Researcher: The target is an SMI1/KNR4 family protein from Agromyces: MNDEQSRSDGVAWAVLLERPELSTRPAATDAEVIAAEVELATSFPPQLRQLYLHTDGVFDRSGLWHVIWPLGDLLERNSGSAGERGAIAFGDDGTGNPFCVHRDGTVSYWSEIDAEHTFLSPDLTSFWTAWLRDDLPPH

The starting binder is a nanobody, numbered sequentially along its chain: EVQLVESGGGLVQAGGSLRLSCVASGITISGDIMAWYRQPPGNERDWVATIFDDNTSYADSVKGRFTVSRDNAKNTLYLQMNSLEPEDTATYYCWDYKHNIWGQGTLVTVSS

This is the structural model for those sequences.
């Protein structure tokens, strides 16, 4: 884990999230992130950790669901079937199928019906950039 | 091979203005998160300003005095620095987040 990379990701998240058109929840604390990692028995990928230190959830443009889940919802949604996904689910597109981040930092869409991942983005900040632009690949 | 080249640094009196340029080659910057950093003599590199599309962010010490912008046709990032203070003396670097690439820097000296 590189502190310089974490600071770089923090600079990126600030400009990607501090936008007047977004409805974002206040940041989670360090302690809240650590508690989530302990409960899931896994470390968050660095960009996911930095995301939650900037916001504890982001509403979709419609305001009807969280495209990025608050940590409480993340914990609930990753119980039970999380082992089958092999990744941390962190949000969804409103269909009930989640977006997932893998240990190597890649982001995918998980199909509950097909039990498989479809690649979306090489990392979380690229994923969020694409979401902001309505440029996510078909999924 | 991404290369970032800064220019526009120099000696300026307190209260003066300078515009720094950062020309990118090997990438198109219009889609990237780009930033300016500065390293005062004998100190660590400090964040100054960030730009992504039309969204900008600034360090508190430069808000209202510095403006980051870019010209996509020229593939160039700018830092307009107004109301310069001696504390702004530093080597200024541009940075591309996606590739983690830095320029070589341009020295700005603000005399009192």
């Amino acid at each position: 884990m590189n502190d310089e990379q974490s600071r770089s990701d923090g600079v990126a998240w600030a400009v990607l999230l501090e936008r007047p058109e977004l409805s974002t929840r206040p940041a989670a604390t360090d302690a809240e992130v650590i508690a989530a990692e302990v409960e899931l028995a896994t470390s968050f990928p660095p960009q996911l950790r930095q995301l939650y230190l900037h916001t504890d959830g982001v509403f979709d443009r419609s305001g009807l669901w969280h495209v990025i889940w608050p940590l409480g919802d993340l914990l609930e949604r990753n119980s039970g079937s999380a082992g089958e996904r092999g990744a941390i689910a962190f949000g969804d597109d409103g269909t009930g199928n989640p977006f997932c981040v893998h240990r190597d930092g890649t982001v995918s869409y998980w199909s509950e019906i097909d039990a498989e991942h479809t690649f979306l983005s090489p990392d979380l900040t690229s994923f969020w950039t694409a979401w902001l632009r309505d440029d996510l690949p078909p999924h | 091979e991404v290369q970032l080249v800064e220019s526009g640094g120099g000696l300026v009196q307190a209260g003066g203005s300078l515009r720094l340029s950062c020309v990118a080659s090997g990438i198109t910057i219009s889609g990237d998160i780009m930033a300016w950093y500065r390293q005062p003599p004998g100190n660590e590199r400090d964040w100054v300003a960030t730009i992504f599309d039309d969204n900008t962010s600034y360090a508190d010490s430069v808000k209202g005095r510095f403006t980051v912008s870019r010209d996509n046709a020229k593939n160039t990032l700018y830092l307009q620095m107004n109301s310069l203070e001696p504390e702004d003396t530093a080597t200024y670097y541009c940075w591309d987040y996606k590739h983690n690439i830095w320029g070589q820097g341009t020295l700005v000296t603000v005399s009192s």

How does it sit?

Modeller: All structures and binding outcomes here are computer predictions, not measurements. The binder lies along a target helix bearing Ser8, Val11, Ala12, Val15 and Leu16, covering it with its own Ile33, Trp47, Thr50, Phe52, Trp95 and Tyr97. CDR1 and CDR2 also reach the target's Arg133.

Researcher: The binder's Trp95, in CDR3, rests against the target's Ser8. Does W95Q bind more tightly?

Modeller: Yes, it is predicted to, and it becomes the working design. Gln95 hydrogen-bonds to Ser8, while the binder's Arg45 gains a salt bridge to Glu4 and a backbone hydrogen bond to Arg7. A slimmer, polar side chain probably suits this polar stretch.

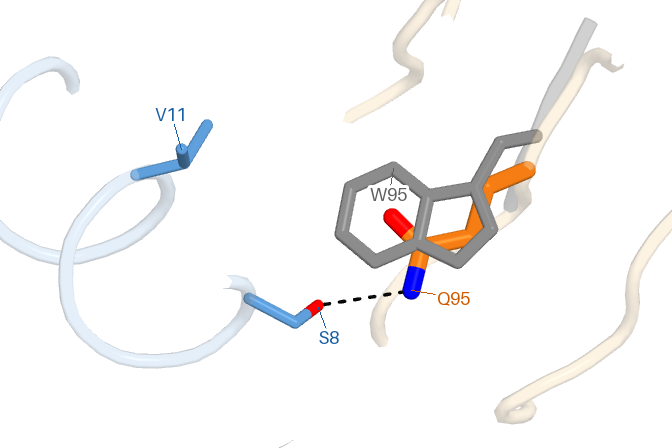
W95Q beside target Ser8 and Val11, with the old side chain gray, the new one orange and target residues blue. In every panel, a dashed line is a polar contact in that particular model; a bond that most other predictions lack is treated as absent in the text.

Researcher: The binder's Gly31 hydrogen-bonds to Arg133 through its backbone, Phe52 lies against Val15, Leu16, Thr129 and Arg133, and Asn55 bonds to the backbone of Val15 and Glu18. Is binding impaired by G31D/F52Q/N55K?

Modeller: Yes, severely in the prediction, with no reliable placement on the target. Losing a ring from a hydrophobic patch may matter, but three edits share the blame.

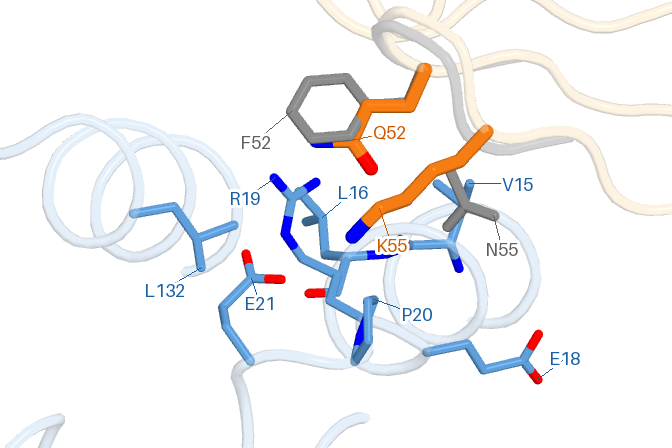
F52Q and N55K overlaid on the earlier pose, near target Val15, Leu16 and Glu18.

Researcher: In CDR2, Asp53 forms a salt bridge with the target's Arg133. Say what D53N/N55G does, removing that charge and Asn55's side chain.

Modeller: It greatly loosens the predicted interaction, leaving the pose uncertain. Giving up both polar attachments may unsettle the loop.

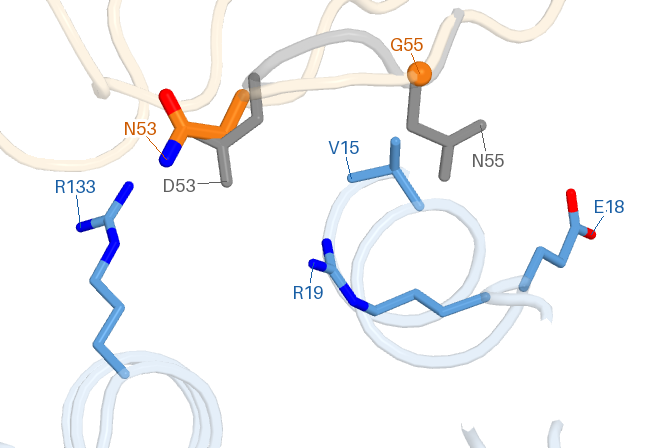
D53N and N55G overlaid on the earlier pose, near target Val15, Glu18 and Arg133.

Researcher: G31H/F52W enlarges two binder residues that touch Arg133. Keep, cut, or indifferent?

Modeller: Cut; predicted binding is far worse, and no dependable pose emerges. Tryptophan may be too large for Phe52's space, though it isn't tested alone.

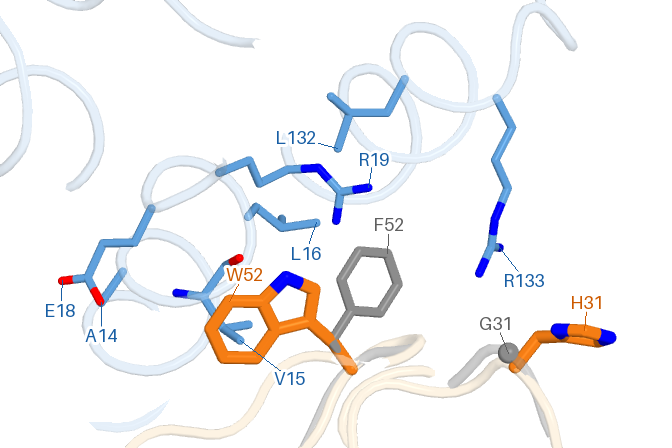
G31H and F52W overlaid on the earlier pose, near target Val15, Leu16 and Arg133.

Researcher: Tyr97, in CDR3, contacts the target's Ser8, Asp9, Ala12 and Thr125, and hydrogen-bonds to Asp9, Gln47 and Thr125. Does G31M/F52Y/Y97D make a weaker binder?

Modeller: Yes, much weaker by prediction, with no trustworthy pose. One suspect is aspartate, which lacks the ring and would bring negative charge near Asp9.

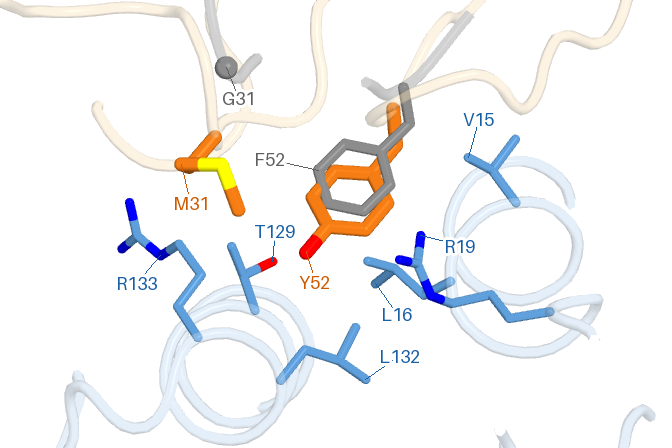
G31M and F52Y near target Leu16, Thr129 and Arg133.

Researcher: Ile33, in CDR1, covers the target's Ala12, Val15 and Leu16. Should I33W/Y97V bind worse than the working design?

Modeller: Yes, it is expected to be far worse, and its placement is unresolved. Tryptophan could crowd the helix, while valine cannot make Tyr97's hydrogen bonds.

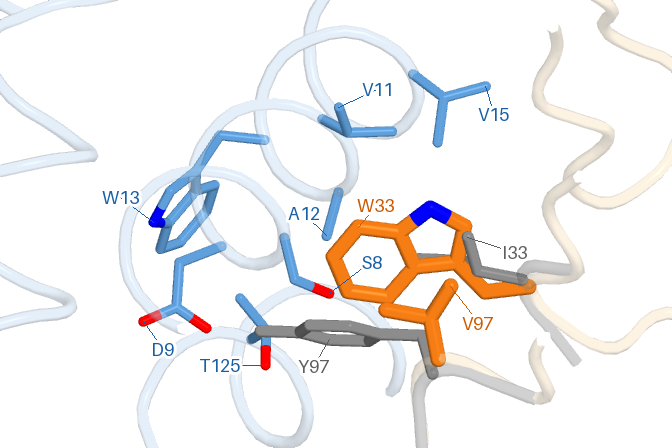
I33W and Y97V overlaid on the earlier pose, near target Asp9, Ala12 and Val15.

Researcher: Thr50, in CDR2, touches the target's Val11 and Val15. Does T50S/N55S/Y97M bind more tightly?

Modeller: No; modelled binding is much weaker. Ser50 loses Val11, Ser55 keeps only the Glu18 hydrogen bond, and Met97 meets Ser8, Val11 and Ala12 without hydrogen bonding. The binder's Arg45 and Gln95 lose their bonds too. Asp53 gains a salt bridge to Arg19, apparently too little compensation.

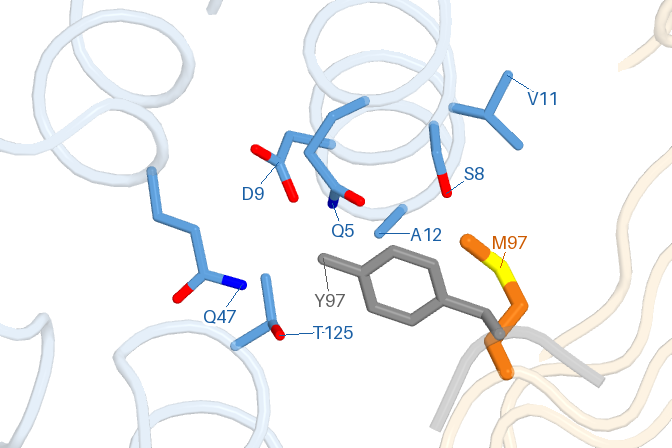
Y97M among target Ser8, Asp9, Val11 and Ala12.

Researcher: Is binding impaired by T50R/F52Y, at the two CDR2 positions flanking the target's Val15?

Modeller: Yes, predicted binding falls sharply and no convincing pose remains. A long, charged arginine seems ill suited to the valines, and tyrosine's hydroxyl may add to the trouble.

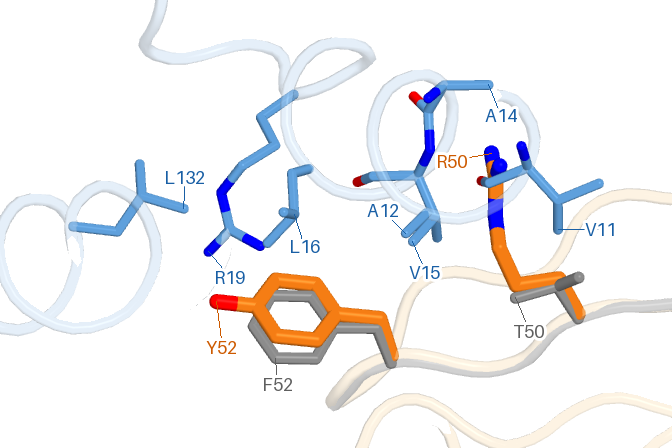
T50R and F52Y overlaid on the earlier pose, near target Val11, Val15 and Leu16.

Researcher: Say what I33L/D53N does, reshaping a helix contact and neutralizing Arg133's partner.

Modeller: It loosens the modelled interaction greatly, without a settled pose. Both designs containing D53N fare badly, which hints that the charge matters, though leucine could also fit poorly.

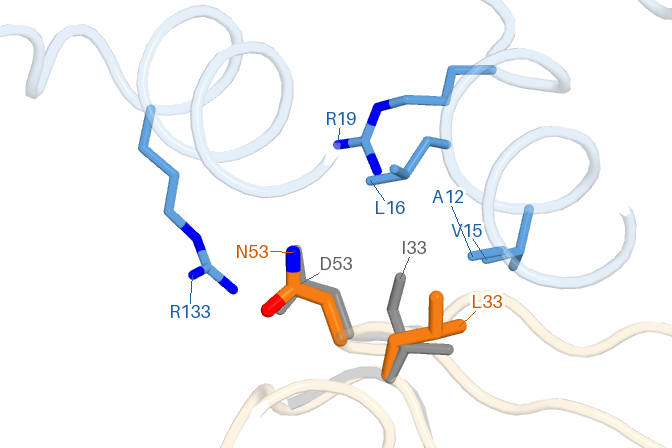
I33L and D53N overlaid on the earlier pose, near target Ala12, Leu16 and Arg133.

Researcher: N55Q/Y97I lengthens the amide bonded to the target's backbone and replaces the ring beside Asp9. Your call?

Modeller: Cut; computed binding is far worse. Gln55 retains only the Glu18 backbone bond, and Ile97 touches only Val11. Losing tyrosine's reach to Asp9, Gln47 and Thr125 is a plausible cause.

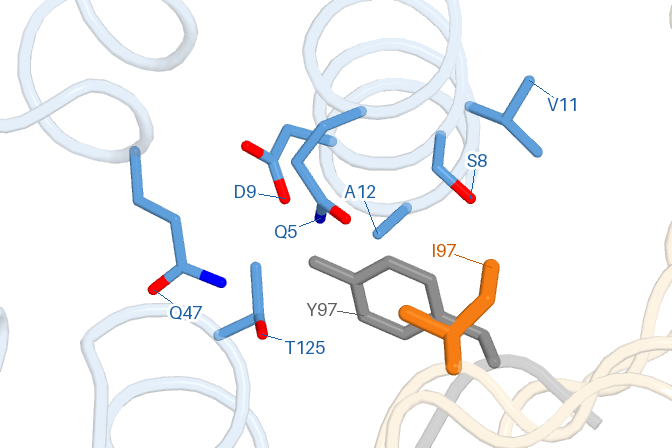
Y97I near target Asp9, Val11, Gln47 and Thr125.

Researcher: F52Y/D53T/Y97F adds a hydroxyl to the ring by Leu16, drops the charge facing Arg133 and removes the hydroxyl by Asp9. Is this a weaker binder?

Modeller: Yes, far weaker as predicted, and it cannot be placed reliably. Keeping both rings evidently isn't enough, but the edits' effects can't be separated.

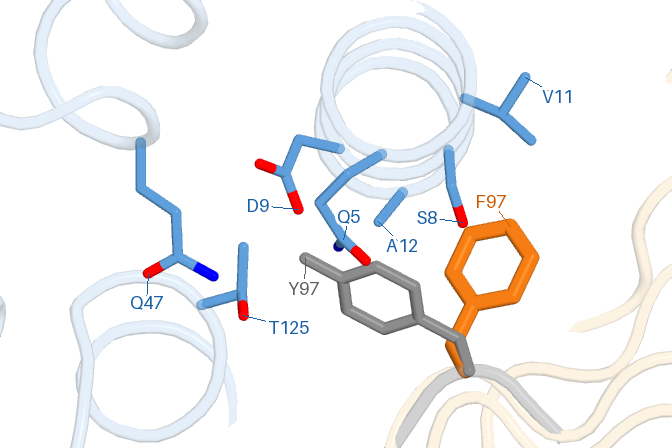
Y97F overlaid on the earlier pose, near target Asp9, Gln47 and Thr125.

Researcher: Should G31E/Y97F bind worse, with an acid added near Arg133 and that same hydroxyl removed?

Modeller: Yes, much worse in the prediction, again without a firm pose. This points toward Tyr97's hydroxyl, although Glu31 may contribute.

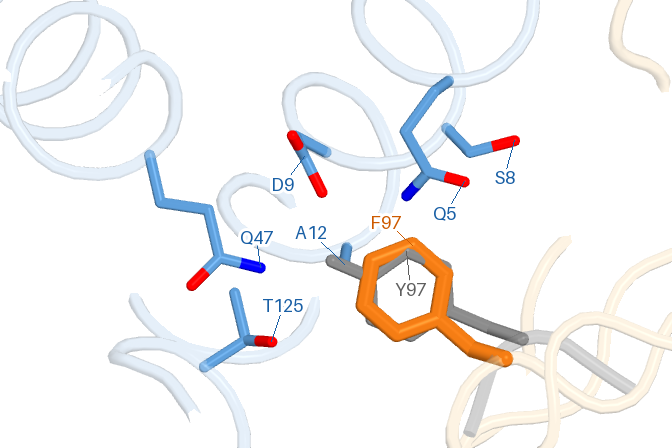
Y97F near target Asp9, Gln47 and Thr125.

Researcher: I33V/T50P alters the binder's contacts with Val11, Ala12, Val15 and Leu16. Does it bind more tightly?

Modeller: Yes, predicted binding is tighter, so both edits join W95Q in the working design. Val33 and Pro50 keep the same partners. Phe52 gains Arg19, while Asn55 stops packing against Val15 and Tyr97 loses its Thr125 hydrogen bond. Compact nonpolar residues may fit the helix better, but the contacts alone don't explain the gain.

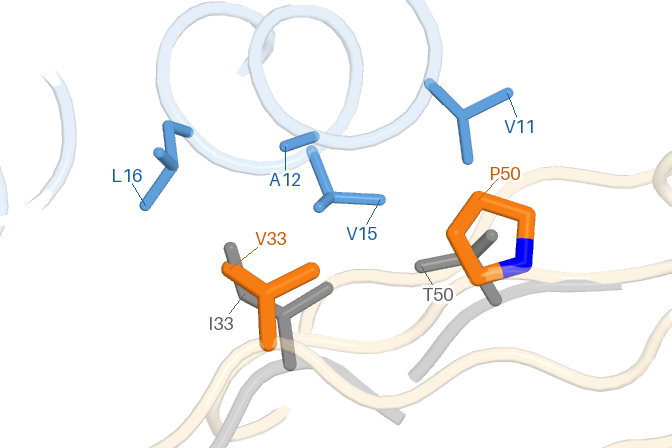
I33V and T50P against target Val11, Ala12, Val15 and Leu16.

Researcher: The binder's Asp53 pairs with Arg133, Gln95 bonds to Ser8, and Asn100 grazes Gln5. Is binding impaired by D53E/Q95S/N100V?

Modeller: Yes, heavily, according to the prediction. Glu53 pairs with Arg19 instead, and Ser95 and Val100 make no lasting contact. The binder's Arg45 loses Glu4, and Tyr97 trades its Asp9 bond for Thr125. Its Lys98 gains Asp123 and Ser126, but the losses seem to dominate.

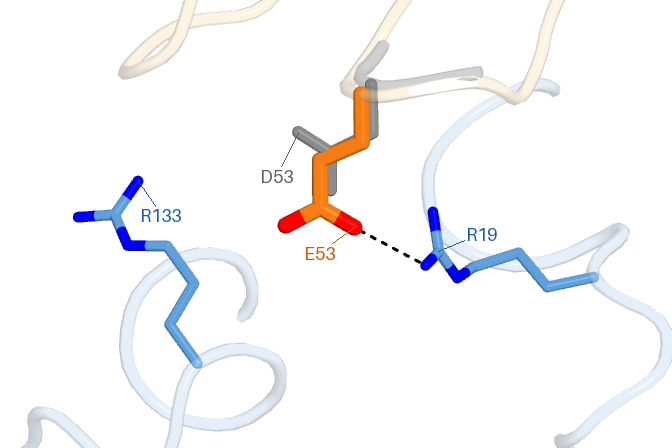
D53E near target Arg19 and Arg133.

Researcher: Tyr97 currently hydrogen-bonds to the target's Asp9 and Gln47. Say what Y97K does.

Modeller: It loosens predicted binding drastically, leaving no credible pose. This single edit isolates the tyrosine's importance. Lysine could in principle pair with Asp9, but probably cannot replace a rigid ring that both packs and positions a hydroxyl.

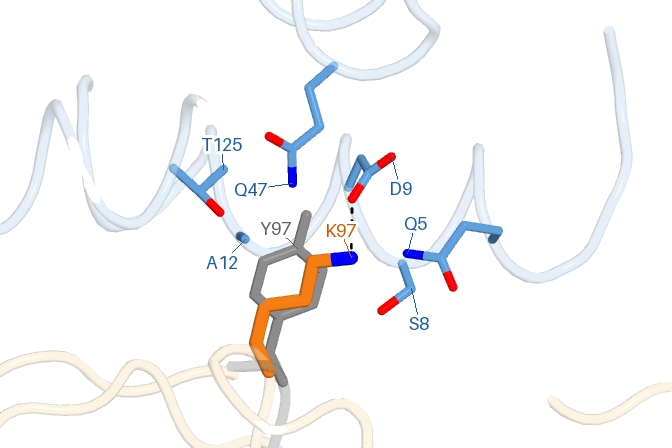
Y97K near target Asp9, Ala12 and Gln47.

Researcher: Asp32, in CDR1, has no persistent target contact. Keep or cut D32W?

Modeller: Cut; predicted binding worsens. Trp32 finds no stable partner either, so contacts don't explain it. The loop's shape might be affected.

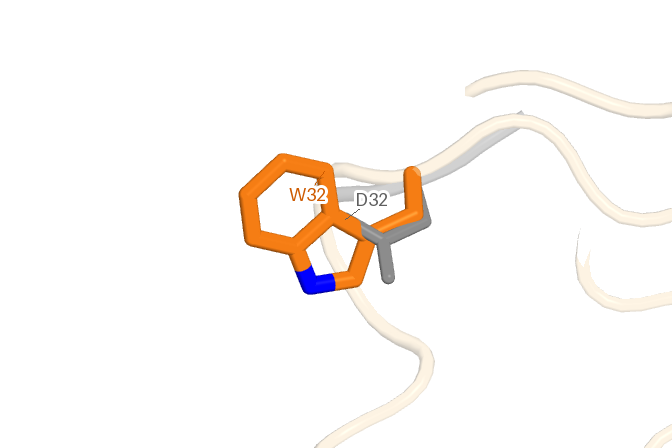
D32W, with no target residue close enough to be drawn.

Researcher: The binder's Gly31 bonds to Arg133, Asn55 bonds to the backbone of Val15 and Glu18, and Ser57 just brushes Val15. Does G31D/N55L/S57A make a weaker binder?

Modeller: No, a stronger one by prediction, and all three edits stay. Leu55 packs against Leu16 and Glu18, and Ala57 against Val15. Asp31 only skims Arg133, whose backbone partner is now the binder's Ser30. Tyr37 gains Val11 and Tyr97 regains its Thr125 bond, while Phe52 loses Val15 and Arg19. Extra nonpolar coverage may explain the gain, though no edit is isolated. G31D and losing Asn55, both seen in poorer designs, are evidently tolerable here.

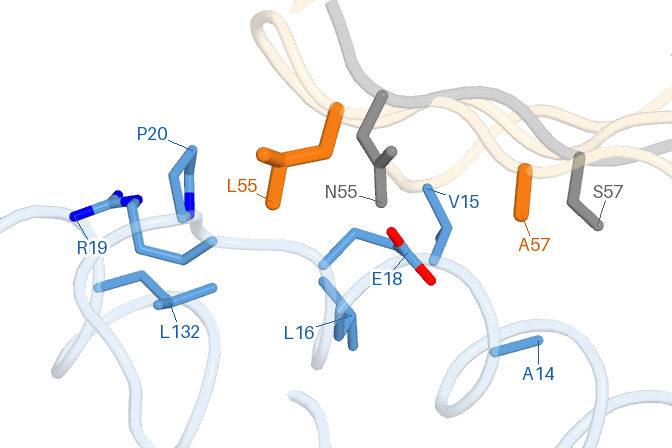
N55L and S57A near target Val15, Leu16 and Glu18.

Researcher: Which design is best overall?

Modeller: That one, carrying G31D/I33V/T50P/N55L/S57A/W95Q. It has a confidently modelled interface and far better predicted binding than the start: EVQLVESGGGLVQAGGSLRLSCVASGITISDDVMAWYRQPPGNERDWVAPIFDDLTAYADSVKGRFTVSRDNAKNTLYLQMNSLEPEDTATYYCQDYKHNIWGQGTLVTVSS

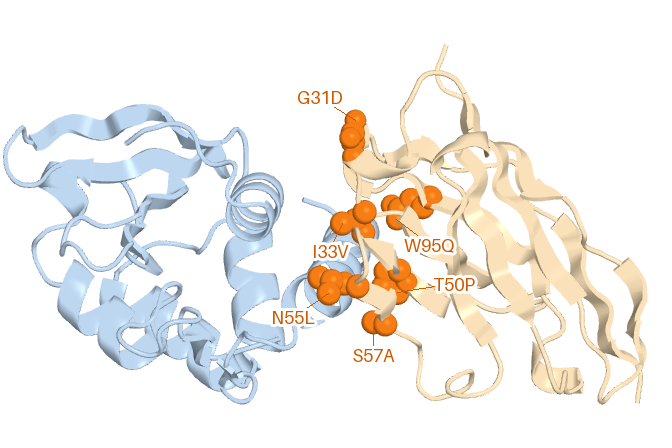
The final complex, with the target pale blue, the binder pale orange and changed side chains as orange spheres.

Researcher: What does this target want from a binder?

Modeller: The predictions favor nonpolar coverage of its Val11, Val15 and Leu16, using compact residues at binder positions 33, 50 and 57 and leucine at 55, supported by framework Tyr37 and Trp47. They favor Phe52 against Leu16, Thr129, Leu132 and Arg133, and Asp53 paired with Arg133, although those two are only ever changed alongside other edits.

Toward the polar end, they favor glutamine at 95 for Ser8, with the binder's Glu44 and Arg45 pairing with Arg7 and Glu4. The clearest preference is Tyr97, whose ring packs against the helix and which hydrogen-bonds to Asp9, Gln47 and Thr125; every design replacing it fares far worse. The predictions also argue against tryptophan at 32 and, less directly, against bulk at 33, bulk or charge at 50, and neutralizing Asp53.